Biochemist: The target is a probable cytosolic oligopeptidase A from fabids: MATVVDEFNPLLQDFEFPPFDVVEHKHVRPGIRALLKNLESDLEELERTVEPSWPKLVEPLEKITDQLAIVWGMINHLKAVKDSPELRAAIEEVQPEKVKFELRLGQSKPIYDAFKAIQESPQWTSLSDAQKRIVESQIKEAVLNGVALDDDKREQFNKIEQVLLYYHFSFERKSSLPSHSSYLFEKDAWLFVCAANNIL

The starting nanobody, numbered sequentially along its chain, is: QVQLVESGGGLVQPGGSLRLSCAASGFTFGLYLMNWYRQVPGQGLEWVTSISRSGRTYYADSVKGRFTVSRDNPKSTVSLQMNSLKPEDTGVYYCMAWRARPFSPDHWGQGTQVTVSS

Predicted complex (target, then binder):
């Protein structure tokens, strides 16, 4: 890492403390980029070592996704208390990079295959109902996120996803009705249909 | 209809305990990272704790060792046991549900008041 100053970046600390009073807009770009680089490395290692079992698949995958969720939540918290044009600009710059990682994660063939293997194994009958729902959801979401697409179609799907998230990000207000959330969850089914039919 | 409803708040003396509960409906609870945030009036939200789908827990330094988060997936509830309460723990406590995927909105409850005062 090229460091101009030995400056502490609170977004890169262990997630034992979210010191929001020391996080500033200047930490967002380098912190998120370093986090995403670390998580990409963790995901690559998981893909190489994954086995179709709860401790070797689900637990390490959740560590990756939890870290992203908590750090991104800290940024949203900072926006609520110390909002500024500089902070908004930093978030807008790195959000496509975060989405690119989330798409990469959701489209991982080795992870998808490992979940399928759990479902097709004798171990399936010993999983709790909650565990079965997690496995079923992971498989369904991977298909909806285009895990089965070839490289060209997957790239088109990812471009569509970035456009839809840009429009969603641009609408900062949500309806007070819970049906607004159900519209957002239906997007996954629509994006799958678009990708399967080469619609742009 | 997505709904998160917090309960269990109240007035308690310093050193006391409270147990908060959050009942969830309208979404597949077991797929979500569950979170507690708190807000002091006139200030923003402070992250307190999170619990993953599989039960891994995360705590802010200010509450570590005093607070315990847990979840019951069959009942779609998350709970927060708060011990050794301090006046600085006073605030409105919000339950929040989140999952790491594109275009996934966070779901928030309406909050429950916790007041730690002698």
């Amino acid at each position: 890492m090229a460091t101009v100053v030995d400056e502490f970046n609170p977004l890169l600390q262990d997630f034992e403390f979210p010191p929001f009073d020391v996080v500033e807009h200047k930490h967002v770009r380098p912190g998120i980029r370093a986090l995403l680089k670390n998580l990409e490395s963790d995901l690559e290692e998981l893909e190489r070592t994954v086995e179709p079992s709860w401790p070797k698949l689900v637990e390490p995958l959740e560590k990756i996704t939890d870290q992203l969720a908590i750090v991104w939540g800290m940024i949203n918290h900072l926006k609520a208390v110390k909002d500024s044009p500089e902070l908004r600009a930093a978030i807008e710059e790195v959000q496509p990079e975060k989405v690119k990682f989330e798409l990469r994660l959701g489209q991982s063939k080795p992870i998808y295959d490992a979940f399928k293997a759990i479902q097709e194994s004798p171990q399936w009958t010993s999983l709790s109902d909650a565990q079965k729902r997690i496995v079923e959801s992971q498989i369904k979401e991977a298909v909806l996120n285009g895990v089965a697409l070839d490289d060209d179609k997957r790239e088109q799907f990812n471009k569509i996803e970035q456009v839809l998230l840009y429009y969603h990000f641009s609408f900062e207000r949500k309806s007070s009705l819970p049906s607004h959330s159900s519209y957002l969850f239906e997007k996954d089914a629509w994006l799958f249909v678009c990708a399967a039919n080469n619609i742009l | 209809q997505v709904q998160l409803v917090e309960s269990g708040g109240g007035l308690v003396q310093p050193g006391g305990s409270l147990r908060l509960s959050c009942a969830a409906s309208g979404f597949t609870f077991g797929l979500y990272l569950m979170n507690w945030y708190r807000q002091v009036p006139g200030q923003g939200l402070e992250w307190v704790t999170s619990i993953s789908r599989s039960g891994r827990t995360y705590y802010a330094d200010s509450v570590k060792g005093r607070f315990t988060v847990s979840r019951d997936n069959p009942k779609s509830t998350v709970s927060l046991q708060m011990n050794s309460l301090k006046p600085e723990d006073t605030g409105v406590y919000y339950c929040m549900a989140w999952r790491a995927r594109p275009f996934s909105p966070d779901h928030w409850g309406q909050g429950t008041q916790v007041t730690v005062s002698s």

Structural biologist: All structures and binding effects here are computed predictions, not experimental findings.

Biochemist: Would R99Q with F103E be expected to raise or lower binding?

Structural biologist: Most likely lower it, by a lot. In CDR3, R99 hydrogen-bonds to target S137 and forms a salt bridge with target E141, while F103 rests against target L165 and H168. Glutamine removes the positive charge and glutamate brings an acid to a partly greasy patch. Either could explain why the mutant cannot be placed reliably.

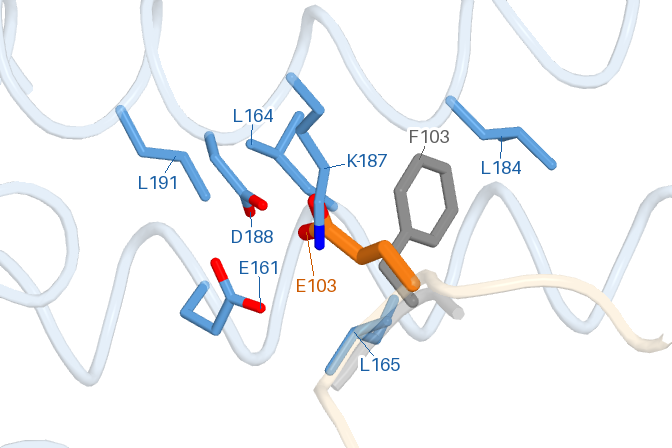
F103E on the parent's pose near target E161, L164 and L165, with the old side chain gray, the new one orange and target residues blue. Each close-up shows one of several predicted models, with close polar atoms joined by dashes; the text follows the consensus of the predictions, so the two can differ.

Biochemist: Is R53N with R56Y an upgrade?

Structural biologist: No, a large predicted downgrade. Both sit in CDR2. R56 lies against the like-charged target K63, but R53 pairs with target E62 and leans on target I134. Asparagine is short and neutral, so losing that salt bridge may outweigh any relief at 56.

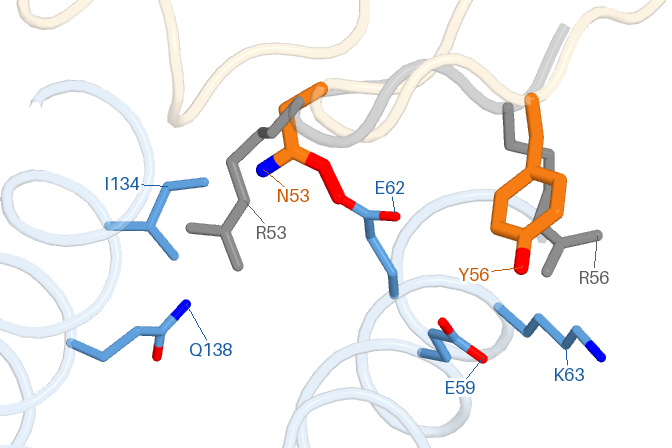
R53N and R56Y with target E59, E62, K63 and I134.

Biochemist: Is S50K with A100Q predicted to strengthen or weaken binding?

Structural biologist: To weaken it sharply. S50 in CDR2 sits against target I70, and A100 in CDR3 grazes target T65 and E102. No dependable complex emerges, perhaps because longer side chains crowd these spots.

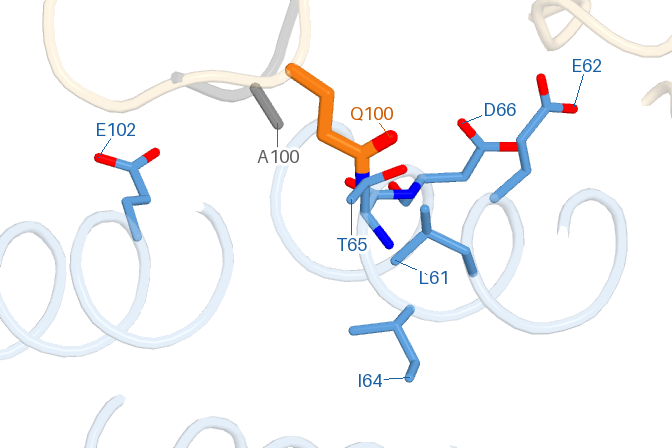
A100Q on the parent's pose near target T65, D66 and E102.

Biochemist: Does L31F with S50W gain affinity?

Structural biologist: No, predicted affinity falls steeply. L31 in CDR1 nestles against target I134 and S137, and both substitutions add bulk where contact already exists. Lysine and tryptophan at 50 both appear in poor mutants, suggesting little room beside target I70, though neither is tried alone.

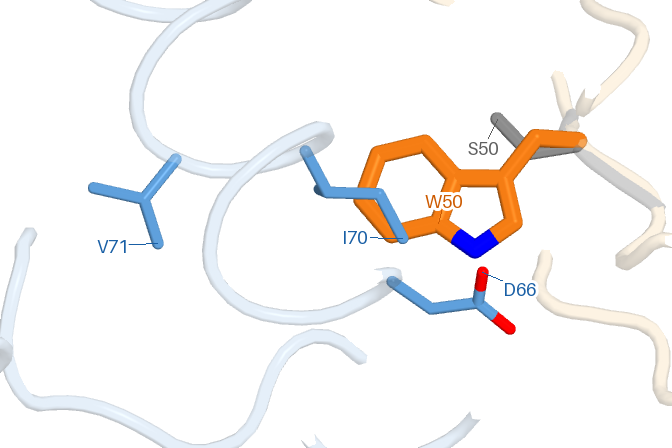
S50W on the parent's pose near target D66, I70 and V71.

Biochemist: S52K with R99K would impair recognition. True?

Structural biologist: True, and severely, in the prediction. S52 in CDR2 only brushes target E62 and D66, acids that might welcome a lysine, but there may be no space. At 99, lysine keeps the charge yet lacks the forked guanidinium group that may help arginine engage both target S137 and E141.

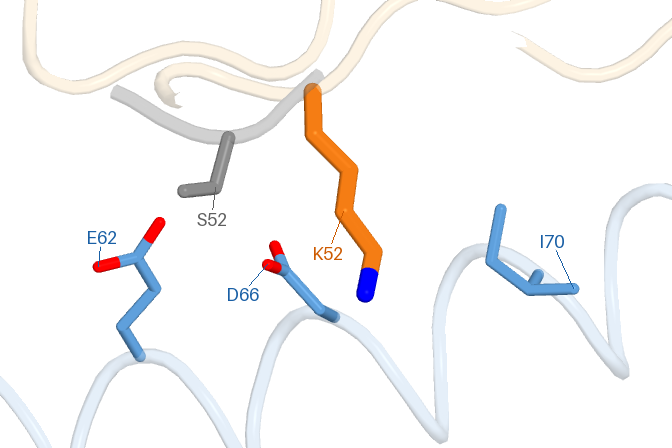
S52K with target E62, D66 and I70.

Biochemist: Should Y32F with P102K raise or lower binding?

Structural biologist: Lower it greatly, most likely. Y32 in CDR1 makes no lasting contact, whereas P102 in CDR3 lies against target E102 and L103. Replacing proline may loosen the loop and spoil that fit, though Y32 could matter indirectly.

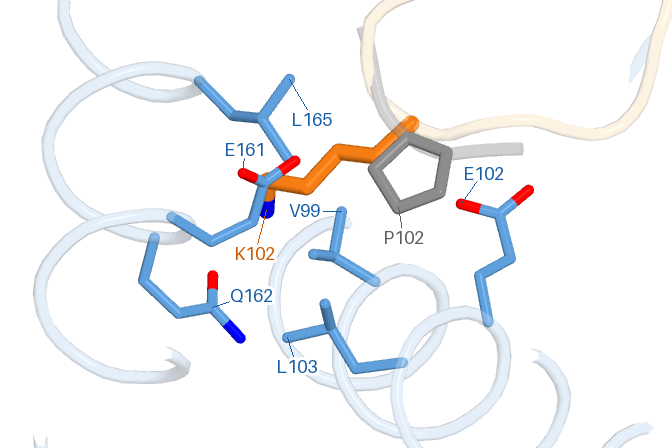
P102K on the parent's pose near target V99, E102 and L103.

Biochemist: Is L31F with R53Y an upgrade?

Structural biologist: No, it is modelled as a major downgrade. Both original residues touch target I134, where a pair of aromatic rings may be too much. Tyrosine also cannot replace the salt bridge to target E62.

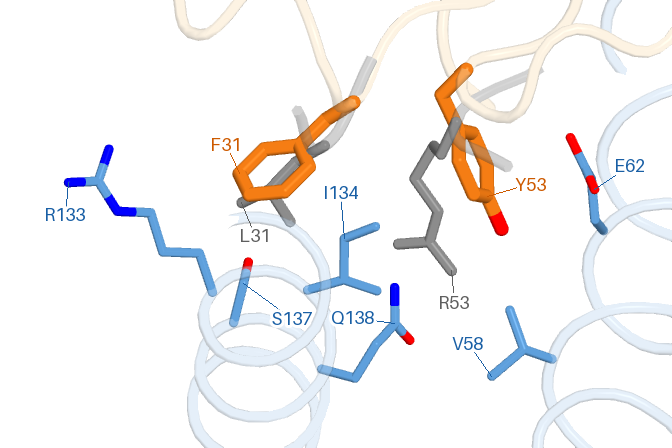
L31F and R53Y with target E62, I134 and S137.

Biochemist: Does Y58E with P102D strengthen or weaken predicted binding?

Structural biologist: It weakens it drastically. Y58 in CDR2 covers target D66 and I70 and hydrogen-bonds to that aspartate. Each new acid would face a target acid, D66 or E102, so repulsion is plausible, on top of losing the tyrosine and proline rings.

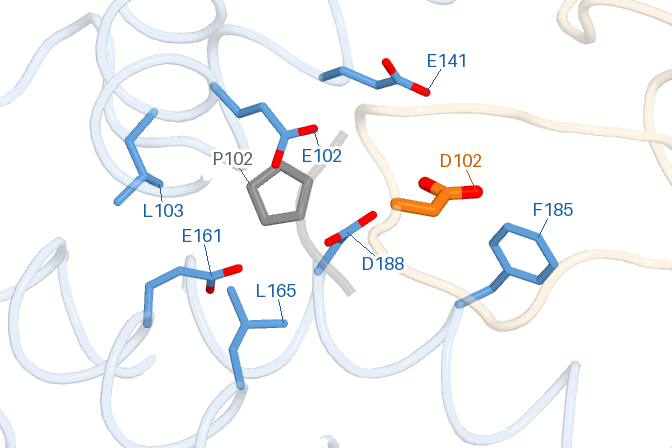
P102D on the parent's pose near target E102, L103 and E141.

Biochemist: Does T28Q with R101A gain affinity?

Structural biologist: Yes, predicted affinity improves, and this mutant becomes the parent. T28 in CDR1 grazes target R133, while glutamine finds no regular partner. In CDR3, R101 gives up its salt bridge to target E141, and alanine only skims target K98 and E102. The nanobody shifts, taking framework D61 away from the like-charged target E16 but breaking the salt bridge from its K64 to that acid. These contacts do not readily explain the gain.

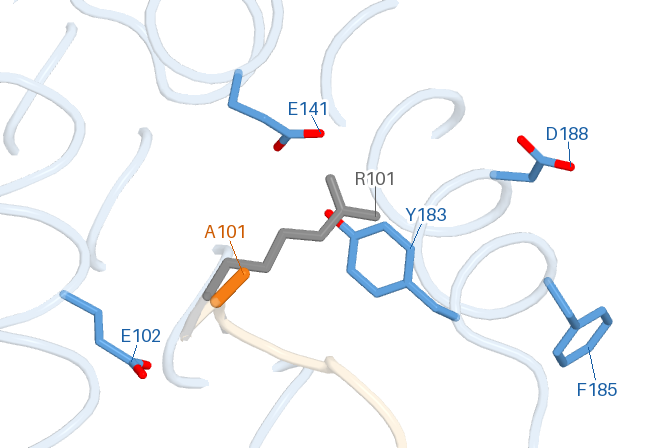
R101A with target E102, E141 and Y183.

Biochemist: S54R with Y58F would impair recognition. True?

Structural biologist: True, the predicted loss is large. In CDR2, S54 hydrogen-bonds to target E62 and Y58 to target D66. Phenylalanine could still cover target F17 and I70 but lacks the hydroxyl, and arginine may be too long to stand in for serine.

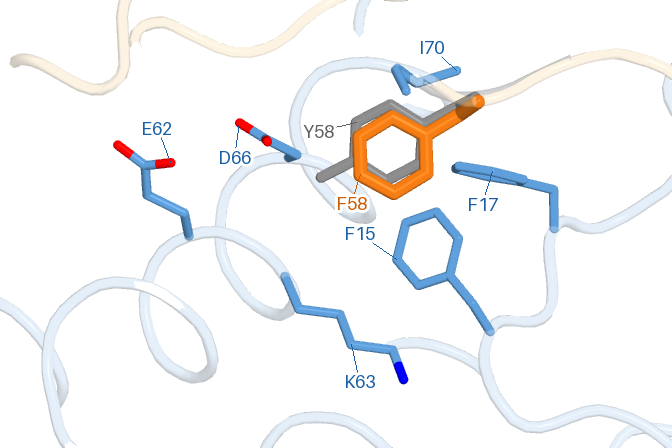
Y58F on the parent's pose near target F17, D66 and I70.

Biochemist: Would L31I, S52Y, A101K and F103L together raise or lower binding?

Structural biologist: They are expected to lower it markedly. In this parent, S52 hydrogen-bonds to target E62, and F103 spreads across target E161, L164, L165, H168, Y183 and E186. Tyrosine may not fit at 52, leucine offers less surface, and isoleucine changes the shape against target I134. Lysine adds charge where A101 makes little contact. No single cause stands out.

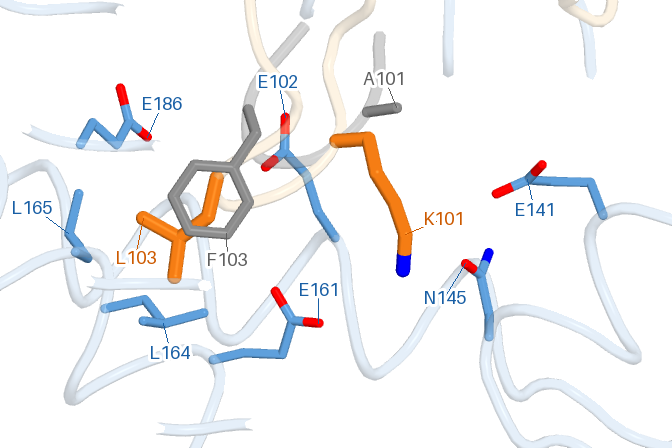
F103L and A101K with target E141, E161, L164 and L165.

Biochemist: Is the combination of S54P, Y58F, R99S and A100E an upgrade?

Structural biologist: No, a steep downgrade by prediction. It removes the hydroxyls that bond to target E62 and D66, and the charge that pairs with target E141. It also puts an acid where A100 rests on target T65. Losing so many polar anchors probably explains why no settled pose is found.

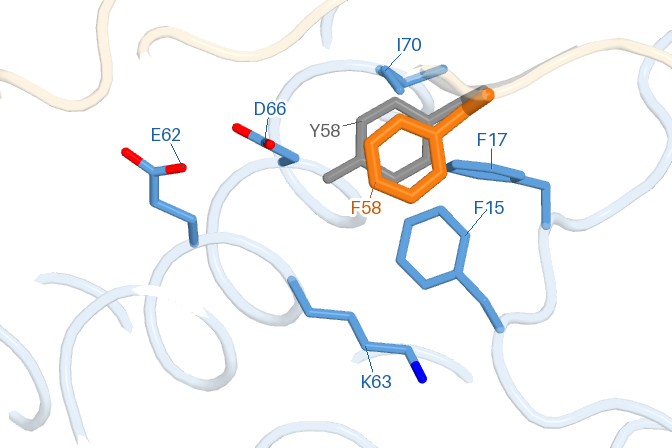
Y58F on the parent's pose near target F17, K63, D66 and I70.

Biochemist: Is R56L with F103Q predicted to strengthen or weaken binding?

Structural biologist: To strengthen it, so this is the new parent. R56 only skims target E59, whereas leucine settles against target E59 and K63 without bringing a positive charge near that lysine. Meanwhile, Q103 abandons the broad phenylalanine patch and just brushes target E161, the binder's P102 loses its packing on target E102, and its D61 returns near target E16. Leucine looks the likelier source of the gain, but it is not isolated.

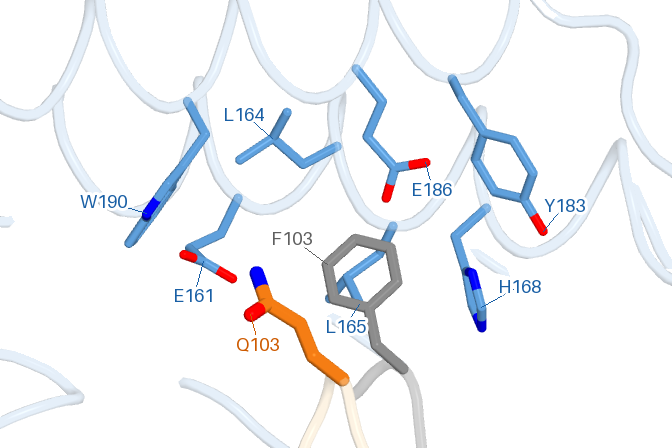
F103Q with target E161, L164, L165 and H168.

Biochemist: Do G30S, W98T, A101R and Q103F together gain affinity?

Structural biologist: Yes, modelled affinity rises, and all of them carry forward. In CDR1, G30 grazes target I134, while serine sits against target A130, as framework N73 now does too. In CDR3, threonine keeps only a trace of W98's contact with target A69. Restoring R101 renews the salt bridge to target E141, and F103 again covers target L164, L165, H168 and E186. Those recovered contacts plausibly help, although earlier mutants improve without them.

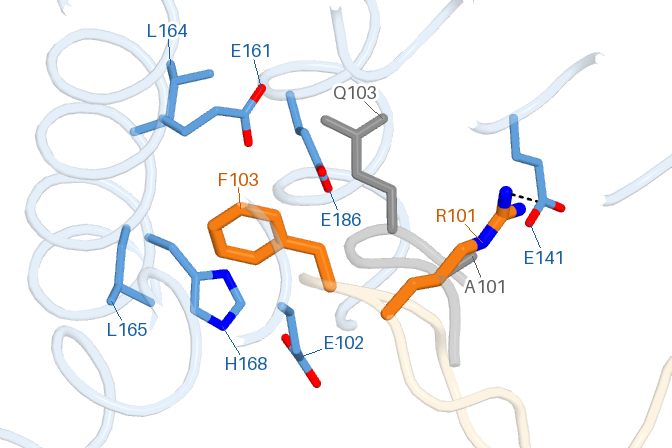
Q103F and A101R with target E141, L164, L165 and H168, the earlier binder laid onto the new pose.

Biochemist: S30R with S52Y would impair recognition. True?

Structural biologist: True, heavily so in the model. Large side chains replace the serine against target A130 and the serine bonded to target E62. Every mutant that enlarges 52 fares badly, which fits a tight site, though each carries other substitutions.

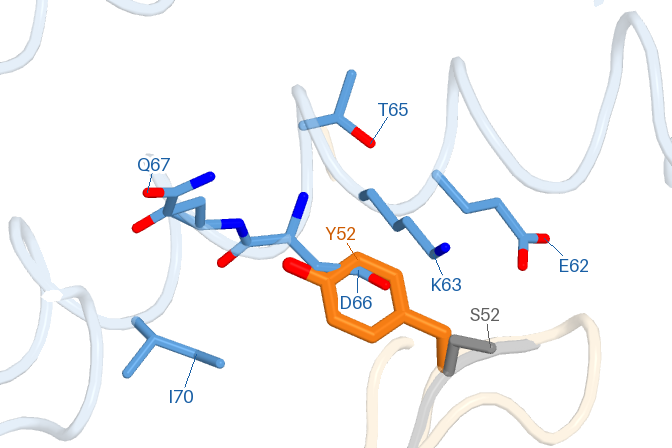
S52Y on the parent's pose near target E62, D66 and I70.

Biochemist: Which design is best overall?

Structural biologist: The one differing from the start by T28Q, G30S, R56L and W98T. It is predicted to bind far better than the start, with a confidently modelled interface.

Its sequence is: QVQLVESGGGLVQPGGSLRLSCAASGFQFSLYLMNWYRQVPGQGLEWVTSISRSGLTYYADSVKGRFTVSRDNPKSTVSLQMNSLKPEDTGVYYCMATRARPFSPDHWGQGTQVTVSS

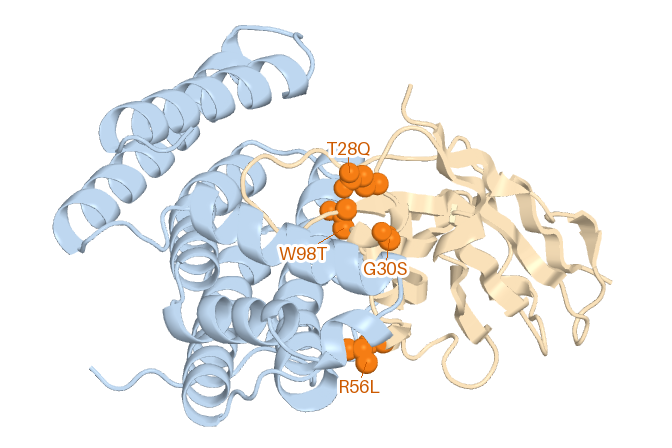
The final complex, with the target pale blue, the binder pale orange and side chains that differ from the start as orange spheres.

Biochemist: What does this target want from a binder?

Structural biologist: The predictions favor polar anchors for its acids: S52, R53 and S54 at target E62, the Y58 hydroxyl at target D66, and R99 at target E141. They favor compact residues at binder positions 30, 50 and 100, proline at 102, L31 against target I134, and leucine at 56 beside target E59 and K63. The best design also uses R101 for target E141 and F103 for the patch around target L165, though neither appears indispensable. Framework Y37, L45, W47 and W108 cover the surface formed by target F17, F20, I70, M74 and H77, but are never varied.

The predictions argue against bulk at 50 or 52, acids facing target acids, and giving up R53, R99 or the Y58 hydroxyl. Since substitutions always come in groups, each of these preferences is an inference.